# Reading a nanobody interface with a TusA family sulfurtransferase

Our target is a TusA family sulfurtransferase from Thiomicrospira, or possibly one domain of it: MFEVDLRGLVCPMPLIRLKKVLVEQRDVAEFKLLLSDRGALKDVPAFCHQAGLDAEVSKDEETLIIWVKRRQNTIEQDKI

Our starting binder is a 124-residue nanobody: QVQLQESGGGLVQAGGSLRLSCAASGRTGILLAVGWFRQAPGKEREFVATVLWFSGTPVYADFVKGRFTLSRDNAKNMVYLQMNSLKPEDTAVYYCGAVKDLEGWNEVEAVDYWGQGTQVTVSS

In silico complex, binder last:
């Protein structure tokens, strides 16, 4: 599990950082994203769907959390 | 390859409205954002607005100030720029631009595909 703090960032910056982390941490299967921009609740799951990643939205007190998980038996796809 | 075709430009009086269209064709699945830039006479091309291709979320330049609304028709691969309350300083050639990488979403140099441009002229 790898924690990514994206609080304070607004569209499209949370996605830019997520993409960078996914590339830099190729051996990590699960990421915990901390967010403050409500727009990310739409953007991140939509990106993950196209990229072949699983996304699960949750909340810990006042912090928005999205769990991003790489799918097993799926090559990290060309479209990422 | 991706091809972009703009339409909807024209001559309009100050305070008027125009709707620009950008049709994207080809391998559009590789795009991460499609949007609009403009170039006024004697000025450099500048970012106006873009939409994230996968979510439809719009991002606007500060000078837009709610006068322009960007939307996308997913089924048709169309992006629309509704321009209201037009001013003479909005006079420019408007270009549709598309990027494969979000890091340059508002930078002219990072745009991977351009349309041909459509002229918008706002008279006073």
């Amino acid at each position: 599990m790898f924690e990514v703090d994206l609080r304070g960032l607004v569209c499209p910056m949370p996605l830019i950082r997520l993409k960078k982390v996914l590339v830099e941490q190729r051996d990590v299967a699960e990421f915990k994203l901390l967010l403050s921009d409500r727009g990310a609740l739409k953007d991140v799951p939509a990106f993950c769907h196209q990229a072949g990643l699983d996304a699960e939205v949750s909340k810990d007190e006042e912090t928005l959390i999205i769990w991003v998980k790489r799918r097993q038996n799926t090559i990290e796809q060309d479209k990422i | 390859q991706v091809q972009l075709q703009e339409s909807g430009g024209g001559l309009v009086q100050a305070g008027g409205s125009l709707r620009l269209s950008c049709a994207a064709s080809g391998r559009t699945g590789i795009l991460l954002a499609v949007g609009w830039f403009r170039q006024a006479p004697g000025k450099e091309r500048e970012f106006v607005a873009t939409v994230l291709w996968f979510s439809g979320t719009p991002v606007y330049a500060d000078f837009v100030k709610g006068r322009f609304t960007l939307s996308r028709d997913n089924a048709k691969n169309m992006v629309y720029l509704q321009m209201n309350s037009l001013k003479p300083e909005d006079t420019a050639v408007y270009y549709c631009g598309a990027v494969k990488d979000l890091e340059g979403w508002n930078e002219v140099e990072a745009v991977d595909y351009w349309g041909q441009g459509t002229q918008v002229t706002v008279s006073s």

The site combines the target's loop residues C11 and P12 with helical surface around L15 and I16 and from K42 to Q50. From the binder's CDR2, F54 rests against L15, A46, F47 and Q50, while L52, S55, T57 and V59 gather around C11, K42 and D43. From CDR3, L102 meets L15 and I16, and W105 meets P12.

Every structure and binding effect here is computed, not measured. Numbering is sequential along each chain, following no antibody scheme, and substitutions are always in the binder.

## 1. F54V/T57S/L102M

Consider F54V/T57S/L102M. Relative to the starting design, our current lead, predicted affinity is lowered. F54 filled a largely hydrophobic patch, T57 hydrogen-bonded to the target's D43, and L102 covered L15 and I16. The candidate has no reliable placement, so we cannot see what replaces those contacts.

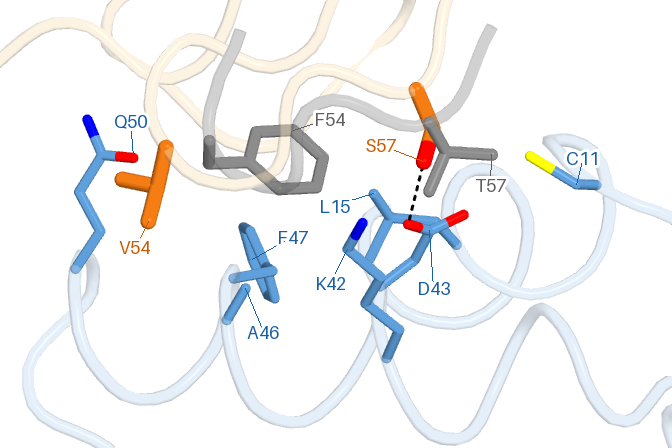
F54V/T57S near C11, D43 and F47, with old side chains gray, new ones orange and target residues blue. Here and below, any dashes link polar atoms that lie close in one sampled model; the text follows the consensus of the predictions, so the two can differ.

## 2. F54V/T57S

For F54V/T57S alone, the computed result is a loss relative to the current lead. Again the binding geometry is uncertain, so L102M is not needed for the decline. Both side chains shrink, perhaps giving up more contact than this interface can spare.

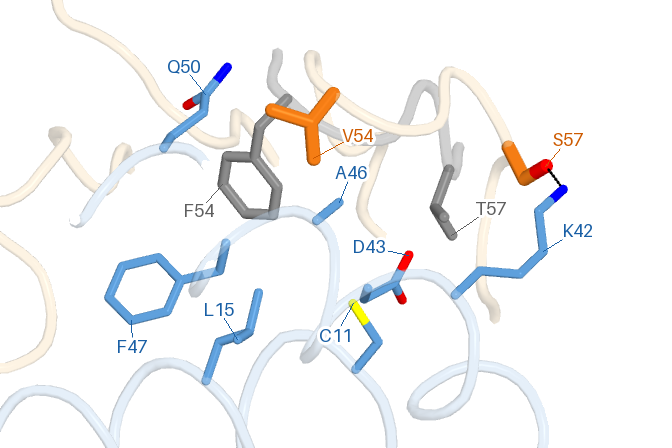
F54V/T57S beside the target's C11, L15, D43 and F47.

## 3. V59A/L102M

V59A/L102M is likely detrimental to binding. Alanine shortens a side chain that touched the target's C11, and methionine is more flexible than the leucine against L15 and I16. Without a dependable model, we can blame neither individually.

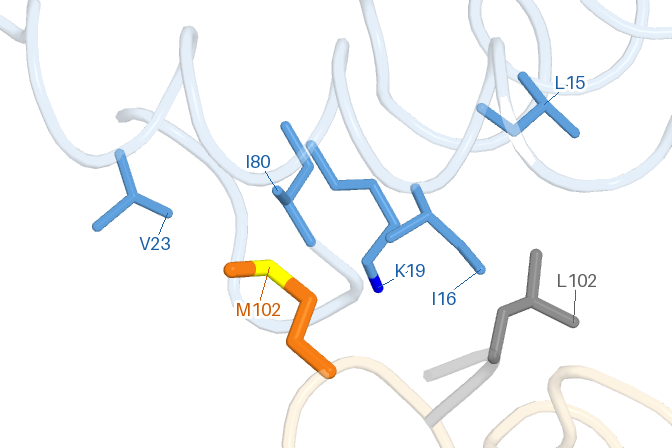
L102M, overlaid on the earlier pose, near the target's L15, I16 and K19.

## 4. L52T/F54Q/T57E

Take L52T/F54Q/T57E. Predicted affinity falls, and no convincing complex emerges. L52, against C11 and D43, and F54 both turn polar, while a carboxylate replaces the hydroxyl bonded to D43. Lost hydrophobic burial and charge repulsion are both plausible costs.

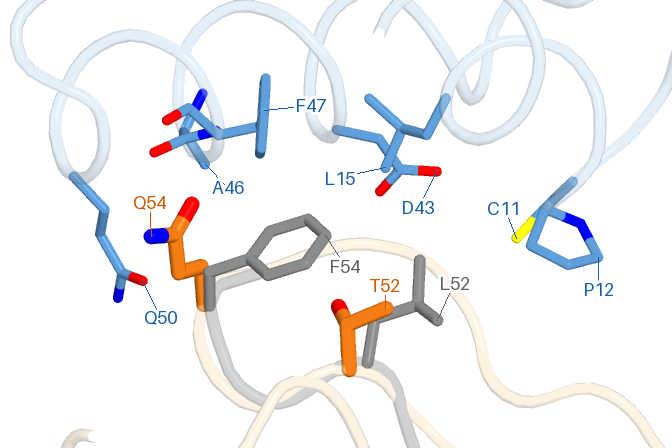
F54Q and L52T, overlaid on the earlier pose, near the target's C11, D43 and F47.

## 5. F54L/L102F

With F54L/L102F, the prediction is weaker binding than the current lead. An aromatic ring leaves the F47 patch and another replaces the leucine beside I16. Both positions stay hydrophobic, so shape may matter, but the placement is too uncertain to tell. We still hold the starting design.

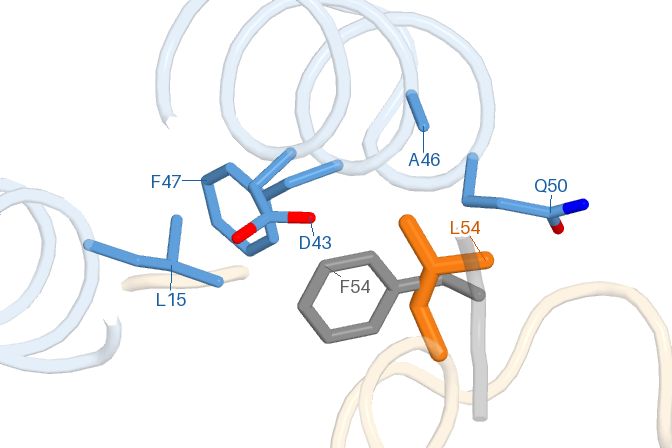
F54L beside the target's L15, A46, F47 and Q50.

## 6. L32E/L102M

L32E/L102M is expected to be strongly beneficial for binding. In CDR1, L32 only grazed the target's K19; glutamate forms a salt bridge with it. M102 keeps L15 and I16 and also reaches K19, while L52 gains P12.

Pairing opposite charges is an attractive explanation, especially as L102M appeared in earlier losses, but neither substitution is tested alone. We carry both forward.

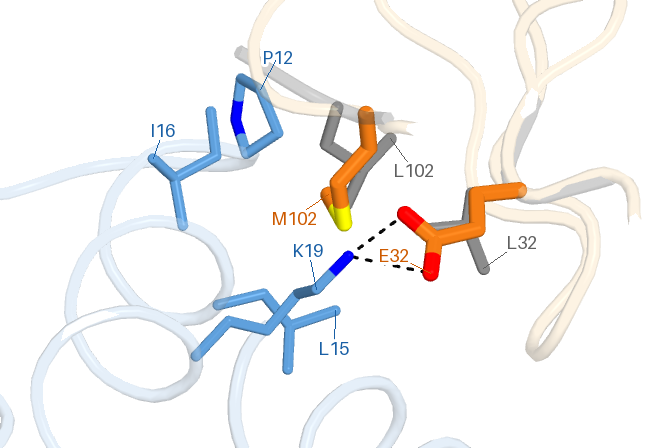
L32E/L102M beside the target's P12, L15, I16 and K19.

## 7. E32Q/W105Q

Consider E32Q/W105Q. Relative to the current lead, predicted affinity drops sharply. Glutamine removes the charge that paired with K19 and, at 105, the broad ring that lay against P12. Either could matter, and no trustworthy pose remains to inspect.

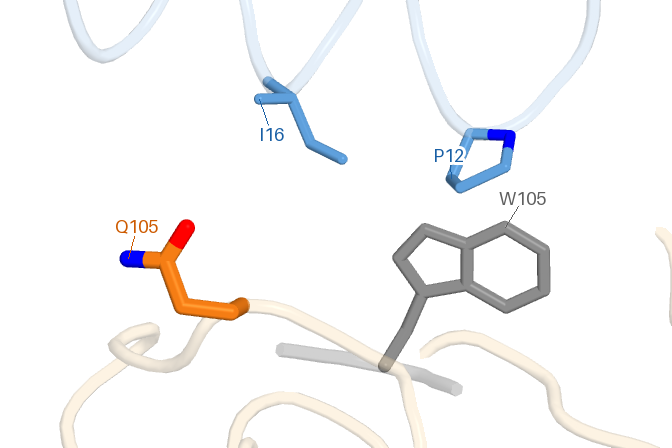
W105Q, overlaid on the earlier pose, near the target's P12 and I16.

## 8. F54A/S55G/E103Q

For F54A/S55G/E103Q, we compute a large loss in binding. Position 54 gives up most of its hydrophobic bulk, 55 loses the hydroxyl that bonded to D43, and 103 loses the charge behind a salt bridge to the target's K20. The unresolved complex cannot tell us which hurts most.

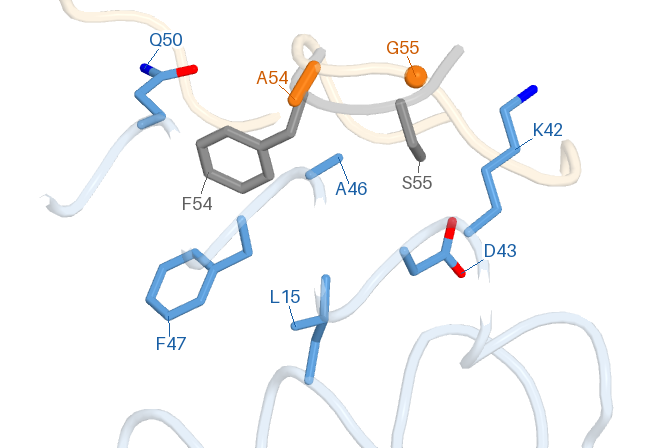
F54A/S55G, overlaid on the earlier pose, near the target's K42, D43 and F47.

## 9. L52K/E103Q

L52K/E103Q is likely very detrimental to binding, and its placement is doubtful. L52 sat against C11 and P12, nonpolar neighbours that offer a lysine's charge little compensation. The pairing with K20 is forfeited too, so that inference remains tentative.

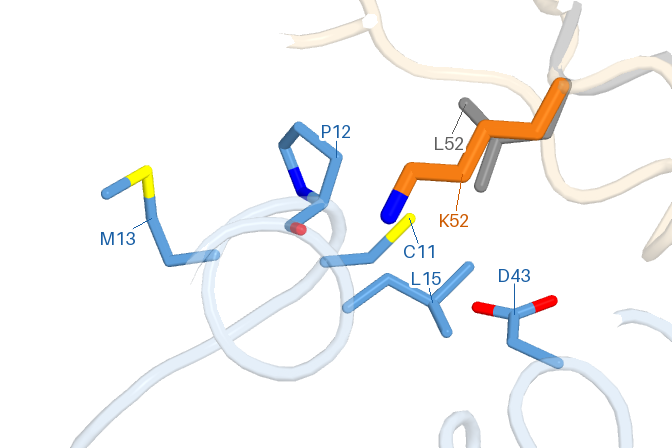
L52K, overlaid on the earlier pose, near the target's C11, P12 and D43.

## 10. V59D/W105Y

Take V59D/W105Y. Predicted affinity is greatly lowered. Both original side chains touched the target's P12; now one is charged and the other has a smaller ring. This may spoil the hydrophobic cover over the proline, although no reliable structure shows it.

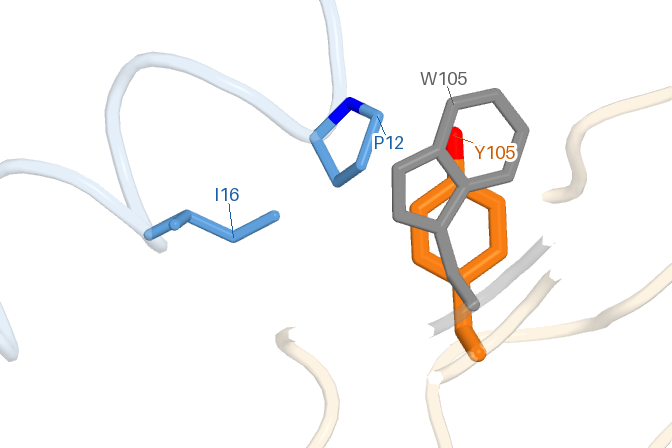
W105Y beside the target's P12 and I16.

## 11. F54V/T57S

For F54V/T57S, now alongside E32 and M102, the computed result is a gain in binding over the current lead. V54 lets go of L15 but keeps A46, F47 and Q50. S57 retains the hydrogen bond to D43 while shedding threonine's other contacts with C11 and D43. Elsewhere, the binder's D101 loses a salt bridge to K19.

These losses do not explain an improvement. But notice that the same pair fared worse in candidate 2: its effect depends on the background, perhaps because E32 and M102 now steady the complex. We keep both substitutions.

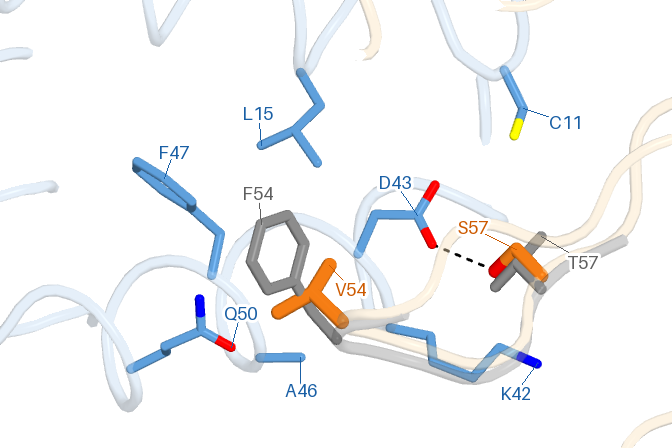
F54V/T57S beside the target's D43, A46, F47 and Q50.

## 12. I30G/A33L/N106D

I30G/A33L/N106D is likely about neutral for binding. None of these positions touches the target consistently, before or after. Elsewhere, L52 trades P12 for D43, and D101 regains its bridge to K19 as M102 leaves that lysine. The shifts may cancel, and the current lead stays.

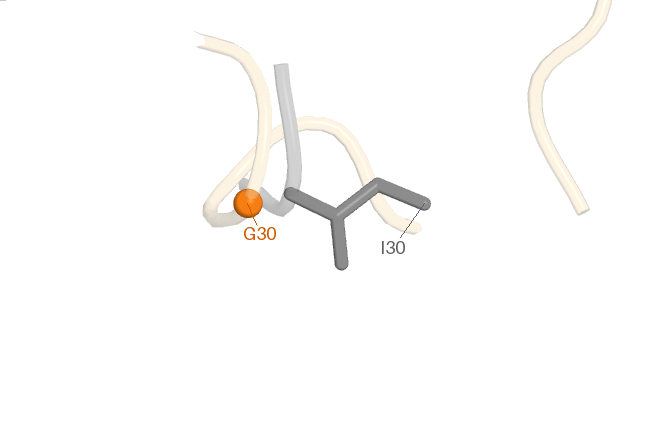
I30G, with no target residue close enough to draw.

## 13. A33L/V59A/K100L

Consider A33L/V59A/K100L. Relative to the current lead, predicted affinity is raised. Positions 33 and 100 make no lasting target contact in either form. A59 keeps C11 but releases P12, and L52 moves from P12 to L15 and D43.

A smaller residue at 59 might let CDR2 settle differently, or the new leucines might act through loop shape. We cannot separate these ideas, and all three substitutions go forward.

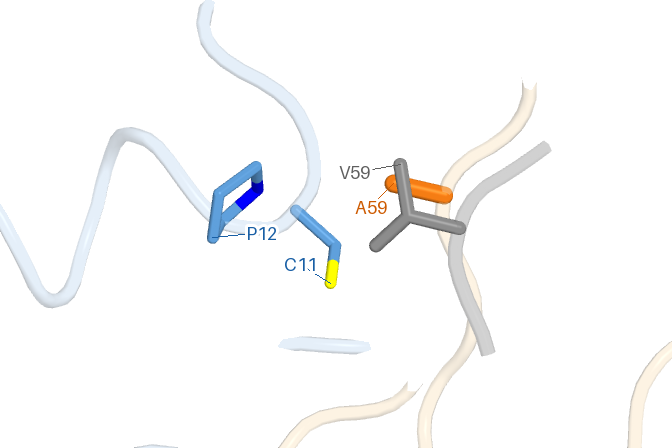
V59A beside the target's C11 and P12.

## 14. A59P/E103S

With A59P/E103S, the prediction is a steep loss of binding, with no settled pose. A59 touched C11, while E103 by now only brushed I16. Proline restricts the backbone and removes its amide hydrogen, which could distort CDR2, though the lost charge may contribute.

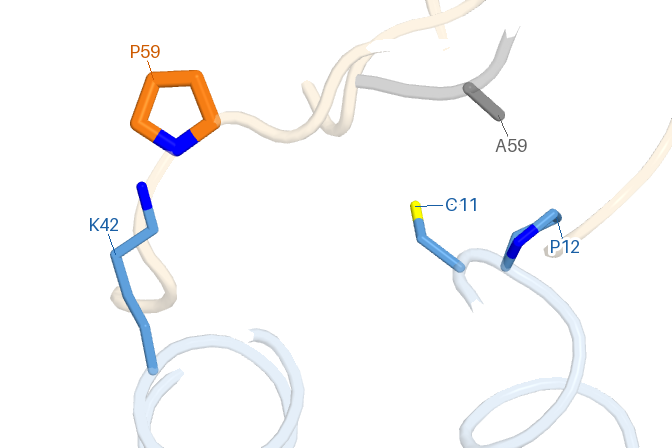
A59P, overlaid on the earlier pose, near the target's C11, P12 and K42.

## 15. L52I/G56L/D101F

L52I/G56L/D101F is expected to harm binding severely. L52 fitted among C11, L15 and D43, whereas G56 and D101 only skimmed K42 and K19, respectively. Altered branching, lost glycine flexibility or a bulky ring replacing an acid could each be responsible; the model is too uncertain to choose.

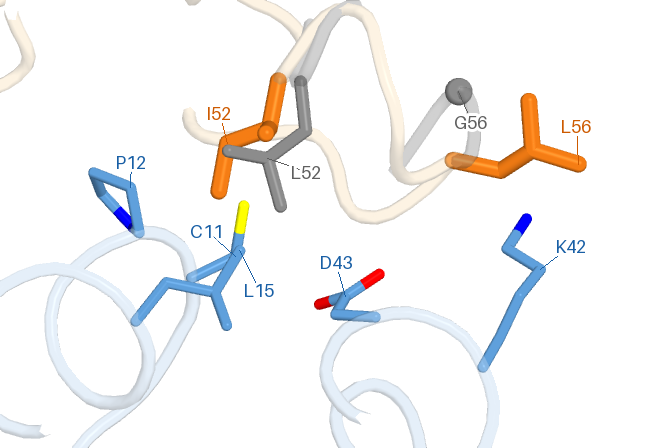
L52I/G56L, overlaid on the earlier pose, near the target's C11, L15, K42 and D43.

## 16. S55A/P58K

Take S55A/P58K. Predicted affinity is much lower, and here we can inspect the complex. S55 lay against K42 and D43, with a backbone hydrogen bond to the first and a side-chain bond to the second. A55 merely touches D43. V54 also loses A46, while S57 gains C11.

Position 58 hardly reaches C11 as either residue, so the lost hydrogen bonds are the likelier cause, although replacing proline could also shift the loop.

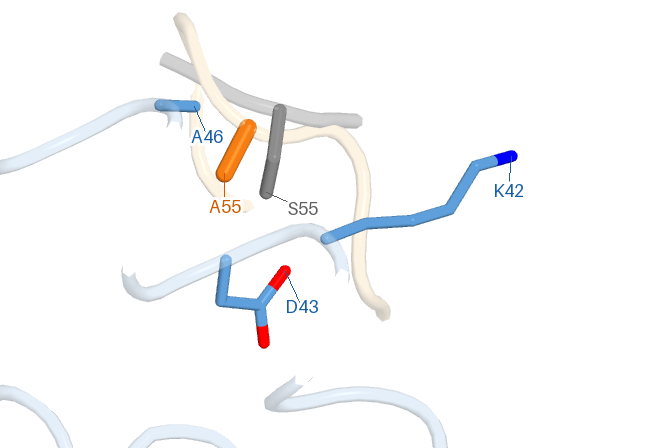
S55A beside the target's K42, D43 and A46.

## 17. A59V/M102I

For A59V/M102I, the computed result is a loss in binding relative to the current lead. V59 adds P12 to its C11 contact. I102 keeps L15 and I16 but exchanges K19 for P12, and L52 loses L15. Extra contact with P12 apparently does not compensate, and methionine's longer, unbranched chain may suit the reach toward K19.

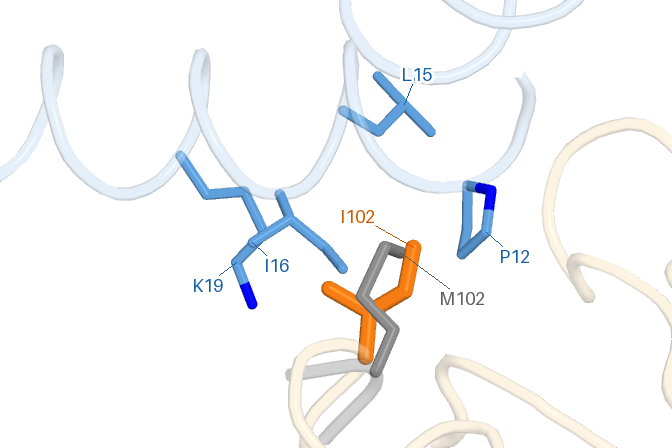
M102I beside the target's P12, L15, I16 and K19.

## What this target wants

Candidate 13 is the best overall, with a confidently modelled interface and far stronger predicted binding than the start. It carries L32E/A33L/F54V/T57S/V59A/K100L/L102M.

Its sequence is: QVQLQESGGGLVQAGGSLRLSCAASGRTGILELVGWFRQAPGKEREFVATVLWVSGSPAYADFVKGRFTLSRDNAKNMVYLQMNSLKPEDTAVYYCGAVLDMEGWNEVEAVDYWGQGTQVTVSS

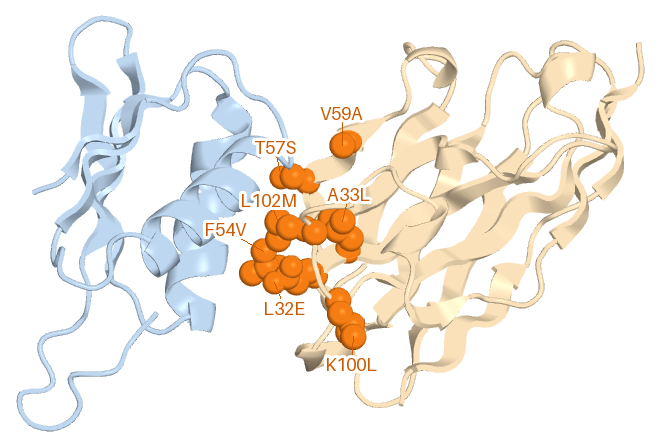
The final complex, with the target pale blue, the binder pale orange and side chains that differ from the start as orange spheres.

Since substitutions always came in groups, the preferences for single positions are inferences. Around the target's K19, the predictions favor an acid at binder position 32 and a flexible hydrophobic chain at 102 that also covers L15 and I16. At K42 and D43, they favor small hydroxyl residues: S55 bonds to both, and S57 to D43.

The remaining contacts are mainly hydrophobic. Leucine at 52 fits among C11, L15 and D43, alanine at 59 meets C11, and tryptophan at 105 covers P12 and I16. Valine at 54 serves A46, F47 and Q50, but is favored only in designs that already have E32 and M102.

The predictions argue against charges at 52 or 59, proline at 59, an acid at 57, a smaller residue at 105, and removing the hydroxyl at 55 or the acids at 32 and 103. They also favor judging each substitution in its current background, because a pair that loses in one design can win in another.